# Side-chain substitutions in a minibinder against a YdhG-like domain

The site on this bacterial YdhG-like domain-containing protein poses a problem of mixed chemistry. Its strands expose hydrophobic side chains among both acidic and basic ones, and a glycine-rich loop lies alongside. A binder has to cover the nonpolar patches while accommodating charges of either sign.

Target sequence: MELNDFVAQWTEDPAQVKDVFVELKALLETMDDTQIQFNARPGITYSMRGMKASETKRPLFVMVDVIDDDPSDRWLSVCFYGDLITDPEELGDIVPGGLLGEDGHCFDVEEPEIKDYVIARVKEARASLG

Starting design, a 75-residue minibinder with three helices: NKKRLLIIYAIKMIDRLEEALEEKGIKVSSEEIFELYFETFDKYEEKFKKFKNVEEVKELYEKLYKKLLEQLLKQ

A model of the two together, with the target as the first chain:
Amino acid sequence: MELNDFVAQWTEDPAQVKDVFVELKALLETMDDTQIQFNARPGITYSMRGMKASETKRPLFVMVDVIDDDPSDRWLSVCFYGDLITDPEELGDIVPGGLLGEDGHCFDVEEPEIKDYVIARVKEARASLG
Amino acid sequence: NKKRLLIIYAIKMIDRLEEALEEKGIKVSSEEIFELYFETFDKYEEKFKKFKNVEEVKELYEKLYKKLLEQLLKQ
Repeated sequence: MELNDFVAQWTEDPAQVKDVFVELKALLETMDDTQIQFNARPGITYSMRGMKASETKRPLFVMVDVIDDDPSDRWLSVCFYGDLITDPEELGDIVPGGLLGEDGHCFDVEEPEIKDYVIARVKEARASLG
Repeated sequence: NKKRLLIIYAIKMIDRLEEALEEKGIKVSSEEIFELYFETFDKYEEKFKKFKNVEEVKELYEKLYKKLLEQLLKQ
């Protein structure tokens, strides 16, 4: 399943988080030197990775997971390496070892209110990589 | 919440294992990894429910990761 196919098939969204996902996707698509890697795992998670294409050390700067253990009640986990972002409103949690073996600074998106905050974190993370 | 945390660790484990297997040229389905995770996780579930701090959770996560990776490499 490709990323655009996943978005097209996502019709149940009682938490109103699909727009957050679509805006994050659009943001990543507009960023220079950035590629998207998408891993579809129906019933588990759909993972969208933002990667700096020219970066060789640690190209991942954001991982957006759509949690799909209940497809009728999806939510997002948006994770960063903590050294790439600030969290001035302290909305995130540390997930030790949970971002490909390094600690993740992760935000739960269970409602649309957090959209602009998370978008700002993605921009901050990409900028930190230069 | 503990339930949310358990879900997050499950999806992060699968993602990490798939990355490691792909680097070695080994193809295993996400469903197969997910099933093995929960079969093995049942043996660790009480420890995860009783963790006292973040470092203890990280240690359990790393032990589980190494065990699952070893089993998947033997297939």

All structures and binding outcomes here come from computation, and none has been measured. Substitutions always refer to the binder. Each trial modifies the working design, the best one so far, and is compared with it.

## 1. K12->P/F34->Y

K12, in helix 1, forms a salt bridge with target D65 and lies against target G98. F34, in helix 2, rests on target I44. Within the binding region, K12->P/F34->Y is predicted to disfavor binding, and the pair is dropped.

Y34 still reaches I44 and P12 still reaches G98, but the salt bridge is gone, and binder R16 leaves target L100 and G101. Proline removes the charge and can distort a helix, making it the likelier cause.

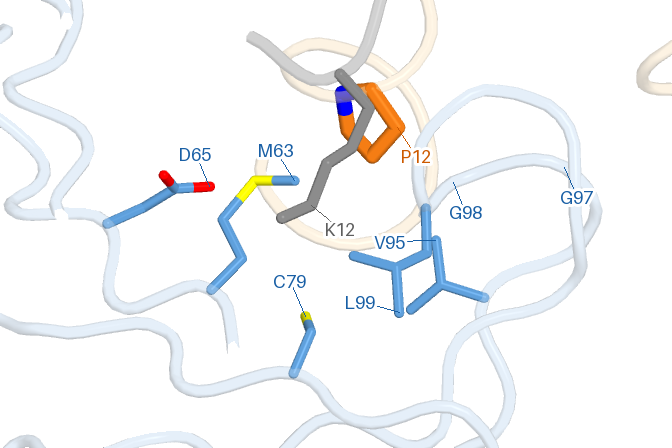
K12->P near target D65 and G98, with the old side chain in gray, the new one in orange and target residues in blue. The close-ups each come from a single predicted structure, whose polar contacts are dashed; the description keeps to bonds found in a majority of the models.

## 2. K12->A/E62->R

K12 again gives up its place beside target D65 and G98, while E62, in helix 3, only grazes target G101. K12->A/E62->R renders the binder far less potent in the prediction and is discarded.

No reliable bound arrangement emerges. Alanine suits a helix, so loss of the lysine's charge is a plausible cause shared with trial 1, although R62 may contribute.

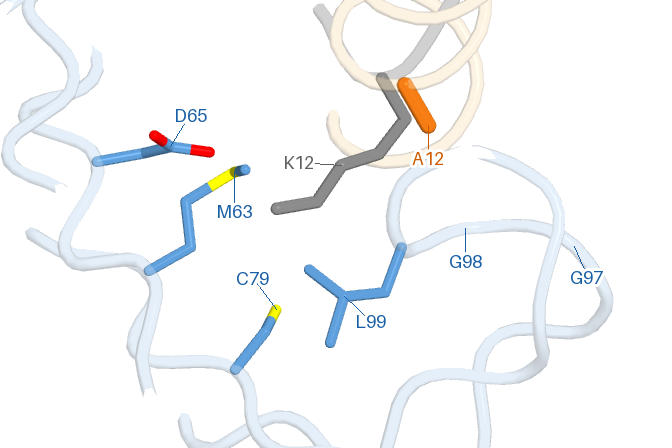
K12->A with target M63, D65 and G98.

## 3. Y9->I/K58->L

Y9, in helix 1, lies against target V95. K58, in helix 3, covers target P96 and pairs with target D103. Predicted affinity after Y9->I/K58->L is reduced, so the working design stands.

I9 makes no persistent target contact. L58 keeps P96 but cannot form the salt bridge. Lysine probably suits this spot because it offers both a hydrocarbon stem and a charged tip, though either substitution could account for the decline.

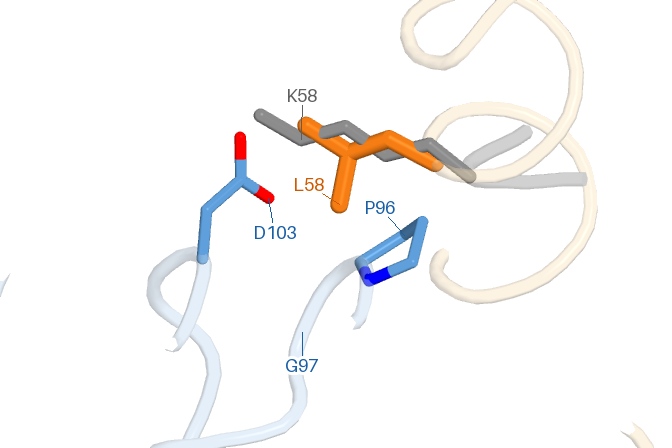
K58->L with target P96, G97 and D103.

## 4. R4->K/Y9->R/R16->L

In helix 1, R4 lies against target W75 and pairs with D108, Y9 touches target V95, and R16 lies along target L100 and G101. R4->K/Y9->R/R16->L yields a binder expected to grip about as firmly as the working design, and it is not adopted.

K4 keeps W75 and shifts its salt bridge to target E110. L16 preserves the loop contacts, while R9 only brushes V95 and P96. Unless opposing effects cancel, neither the ring at 9 nor the charge at 16 is essential.

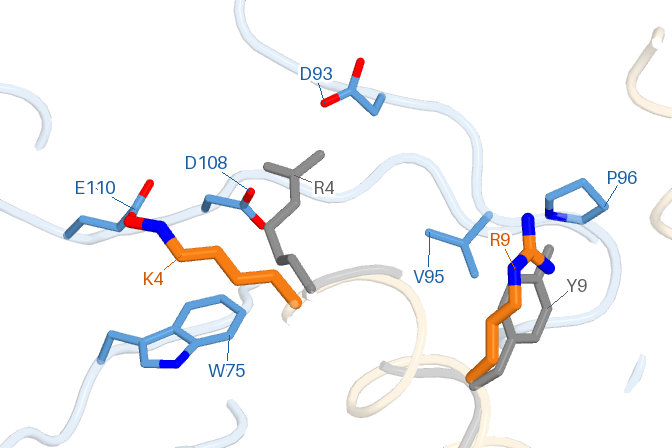
R4->K/Y9->R with target W75, V95, D108 and E110.

## 5. I8->A/Y9->T

I8, in helix 1, sits against target W75 and V95, and its neighbor Y9 also meets V95. I8->A/Y9->T appears detrimental to predicted binding and is set aside.

A8 has no lasting contact, and T9 scarcely reaches V95. Since trial 4 tolerates losing the tyrosine, the likelier cost is that alanine leaves this hydrophobic patch uncovered.

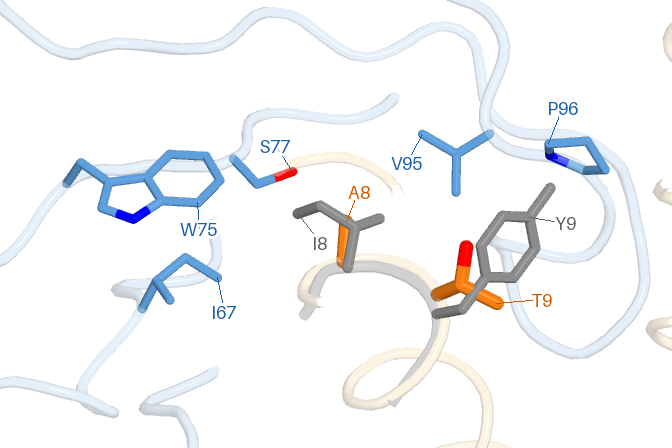
I8->A/Y9->T with target W75, V95 and P96.

## 6. R4->W/I14->Q

R4 contacts target W75 and D108, and I14, further along helix 1, lies against target R41. At the interface, R4->W/I14->Q is computed to disfavor binding, leaving the working design unchanged.

Both new side chains reach the same partners, but tryptophan cannot form a salt bridge with D108. Glutamine also gives R41 a more polar neighbor. Either change may explain the result.

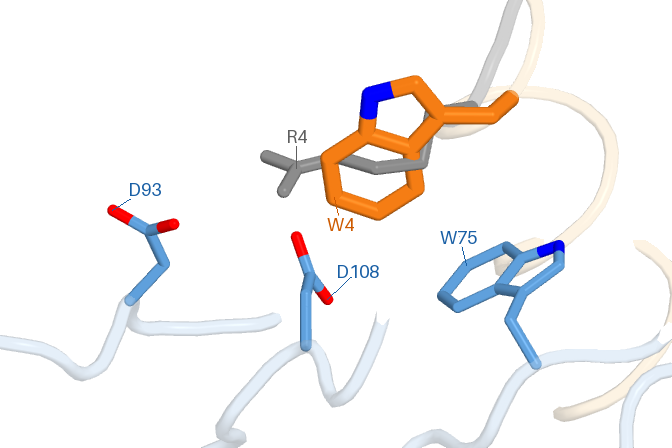
R4->W with target W75, D93 and D108.

## 7. R16->M/S30->W

R16 lies along target L100 and G101, and S30, in helix 2, touches target R41. R16->M/S30->W renders the modelled binder less potent and is not kept.

M16 trades L100 for target G97, and W30 spreads across target R41, P42 and I44. Meanwhile, binder E19 loses its salt bridge with target R49. The bulky ring may shift the binder's seating, but trial 4 tolerates losing that same bridge, so the cause is uncertain.

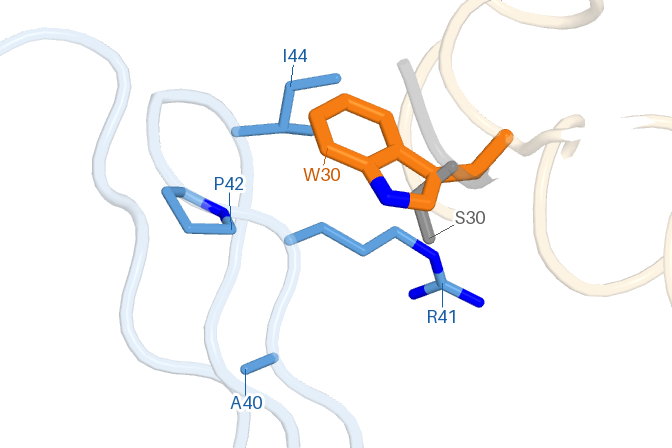
S30->W with target R41, P42 and I44.

## 8. R4->K/I11->E/D15->A/L69->F

R4 meets target W75 and D108, and I11 sits against target T45 and D65. D15, also in helix 1, pairs with target R41 and R49 and touches M63. L69, in helix 3, has no regular target contact. Predicted affinity after R4->K/I11->E/D15->A/L69->F is sharply reduced, and the set is discarded.

The model finds no dependable placement for the binder. E11 is a chemical suspect because it would put a carboxylate beside that of D65, but it is not tested alone.

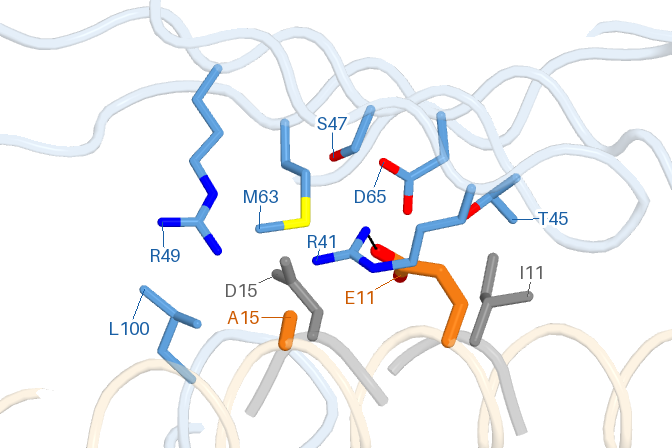
I11->E/D15->A with target R41, T45, R49 and D65.

## 9. L5->M/E22->A

L5 and E22 both lie in helix 1, and neither contacts the target consistently. L5->M/E22->A yields a binder predicted to grip more firmly, and it becomes the working design.

The new residues also lack stable target contacts, although binder I14 now reaches target I44. The contacts do not readily explain the gain, which may be indirect, perhaps through alanine's preference for helices.

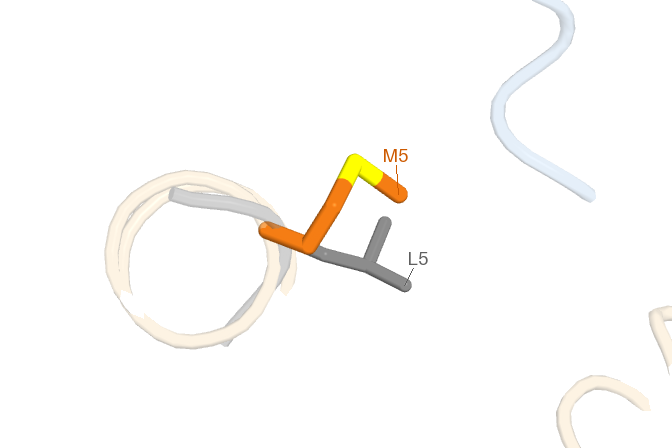
L5->M, with no target residue close enough to be drawn.

## 10. R16->S/F34->M

R16 lies along target L100 and G101, and F34 covers target I44. R16->S/F34->M appears strongly detrimental to computed binding and is dropped.

S16 hydrogen-bonds to the target backbone at G97, L100 and G101, and M34 keeps I44. However, binder I14 loses target R41 and I44. Drawing a short serine toward the loop may pull helix 1 out of position, or flexible methionine may replace the ring poorly.

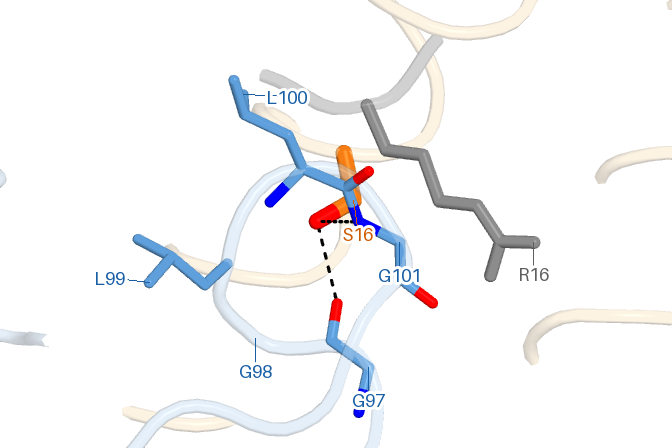
R16->S with target G97, L100 and G101.

## 11. I7->H/I14->F/R16->K

Along helix 1, I7 touches target I67, I14 meets R41 and I44, and R16 meets L100 and G101. Within the binding region, I7->H/I14->F/R16->K is predicted to disfavor binding strongly, and none of it is retained.

No credible complex is obtained. Rings in place of the isoleucines may crowd the interface, and histidine is a more polar partner for I67, but an effect of K16 cannot be excluded.

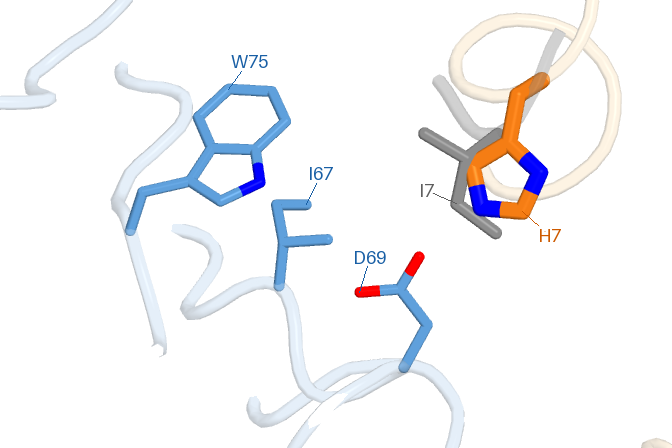
I7->H with target I67, D69 and W75.

## 12. E19->D/V54->N

E19, in helix 1, forms a salt bridge with target R49, and V54, in helix 3, rests on target P96. E19->D/V54->N renders the binder more potent in the model, and both substitutions are carried forward.

D19 and N54 keep those partners, and binder K58 gains target G97. The shorter acid may hold the salt bridge with less flexibility, or helix 3 may settle better against the loop.

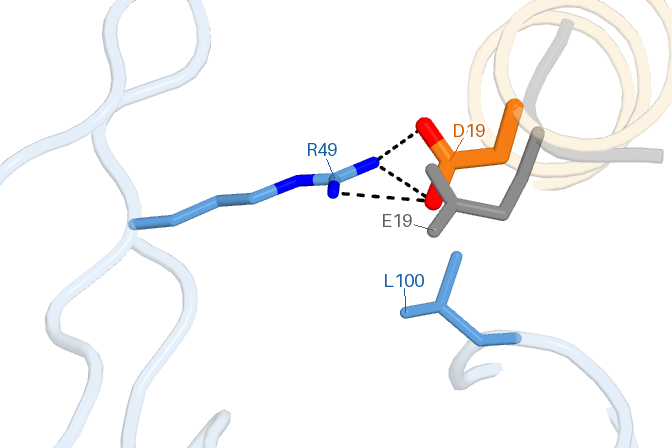
E19->D with target R49 and L100.

## 13. D15->Y/E18->V/F34->I/K58->R

D15 pairs with target R41 and R49, and E18, a turn away, also pairs with R41. F34 covers target I44, while K58 meets target P96, G97 and D103. Computed affinity after D15->Y/E18->V/F34->I/K58->R is greatly reduced, so the working design stays.

Y15 hydrogen-bonds to target T45 and D65, I34 keeps I44, and R58 keeps its salt bridge. V18, however, hardly reaches R41, which loses both acidic partners. That loss, or crowding by tyrosine, probably outweighs the new hydrogen bonds.

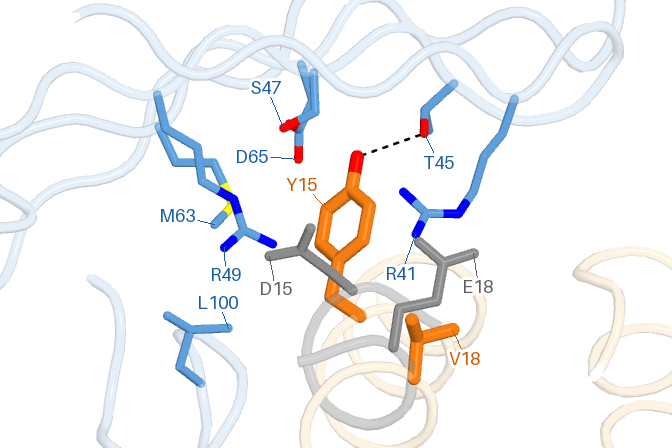
D15->Y/E18->V with target R41, T45, R49 and D65.

## 14. R4->K/D15->A/E62->T

R4 now pairs with target D108 and E110 while lying against W75. D15 bridges target R41 and R49 and touches M63, and E62 skims target G101. R4->K/D15->A/E62->T yields a binder expected to grip more firmly, and it becomes the working design.

K4 retains W75 and both salt bridges, T62 has no sustained contact, and A15 only brushes the target. Binder E18 gains contact with R41. The acid at 15 is therefore dispensable here, perhaps because E18 and D19 already serve the arginines. The presence of K4 and A15 also points toward E11 or F69 as the problem in trial 8.

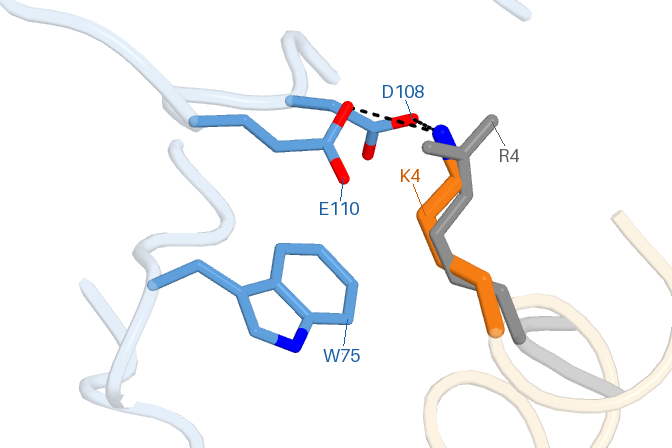
R4->K with target W75, D108 and E110.

## 15. Y9->L/S29->P/E39->K/Y61->V

Y9 lies against target V95 and P96, and Y61, in helix 3, against target G97. S29, in a loop, and E39, in helix 2, make no consistent target contact. Y9->L/S29->P/E39->K/Y61->V appears beneficial to predicted binding, and all four are carried forward.

L9 touches V95 and P96 only lightly, V61 keeps G97, and P29 and K39 stay clear of the target. No added contact explains the gain. Smaller side chains may fit the target loop more easily, or proline may stiffen the approach to helix 2.

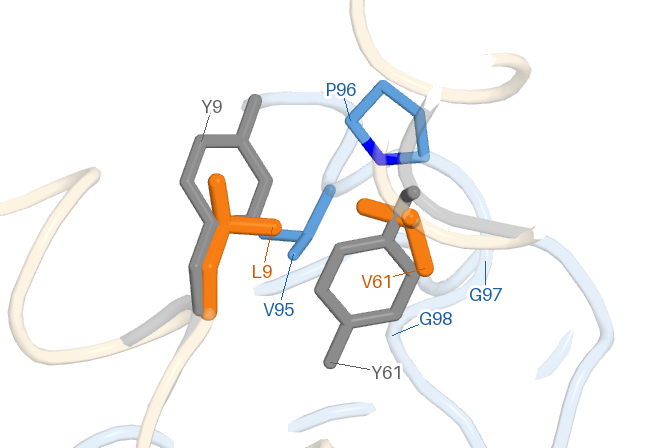
Y61->V/Y9->L with target V95, P96 and G97.

## 16. A15->E/E31->N

A15 lightly touches target R41, R49 and L100, and E31, in helix 2, grazes target I44. Within the binding region, A15->E/E31->N is predicted to have a roughly neutral influence, and it is not adopted.

N31 remains marginal. E15 forms salt bridges with both arginines and a hydrogen bond with target S47, but also approaches the like charge of target D65. Repulsion and the cost of shedding water may cancel the attraction.

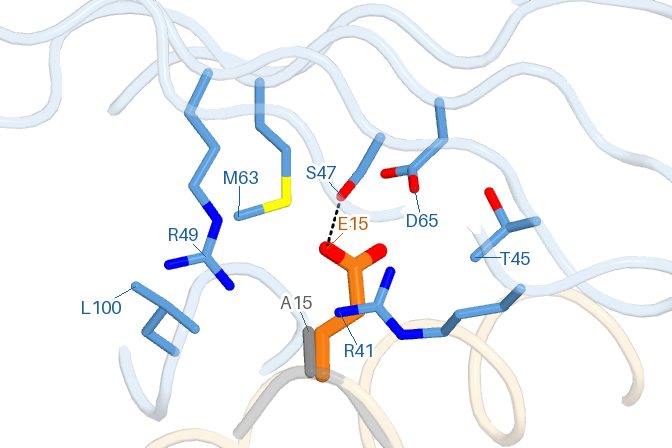
A15->E with target R41, S47, R49 and D65.

## Final design and what the site favors

The best design comes from trial 15 and combines the substitutions of trials 9, 12, 14 and 15. It is predicted to bind far better than the start, with a confidently modelled interface.

Final sequence: NKKKMLIILAIKMIARLEDALAEKGIKVPSEEIFELYFKTFDKYEEKFKKFKNNEEVKELVTKLYKKLLEQLLKQ

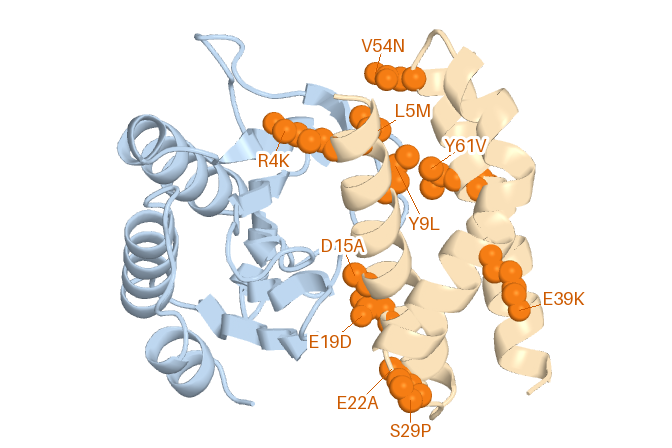
The whole final complex, with the target in pale blue, the binder in pale orange and side chains that differ from the start as orange spheres.

Because every trial combines substitutions, preferences at single positions are inferences. The predictions favor a helix 1 that carries most of the interface. Its aliphatic residues cover the strands, with I8 on target W75 and V95, M5 on V95, I11 on T45 and D65, and I14 on R41. Its charges complement the target's: K4 with D108 and E110, K12 with D65, E18 with R41, and D19 with R49. Position 16 appears to suit arginine or leucine against target L100 and G101, and alanine suffices at 15.

The other helices add a small S30 beside target R41 and an aromatic F34 on I44. N54, V57, K58 and V61 line the target's P96–G97 loop, with K58 also pairing with D103.

The predictions argue against removing the positive charge at 4, 12 or 58, shrinking I8, placing an acid at 11, or leaving target R41 without an acidic partner. Variants with new rings at 7, 14, 15 or 30 also fare worse, and extra polar contacts alone do not ensure stronger predicted binding.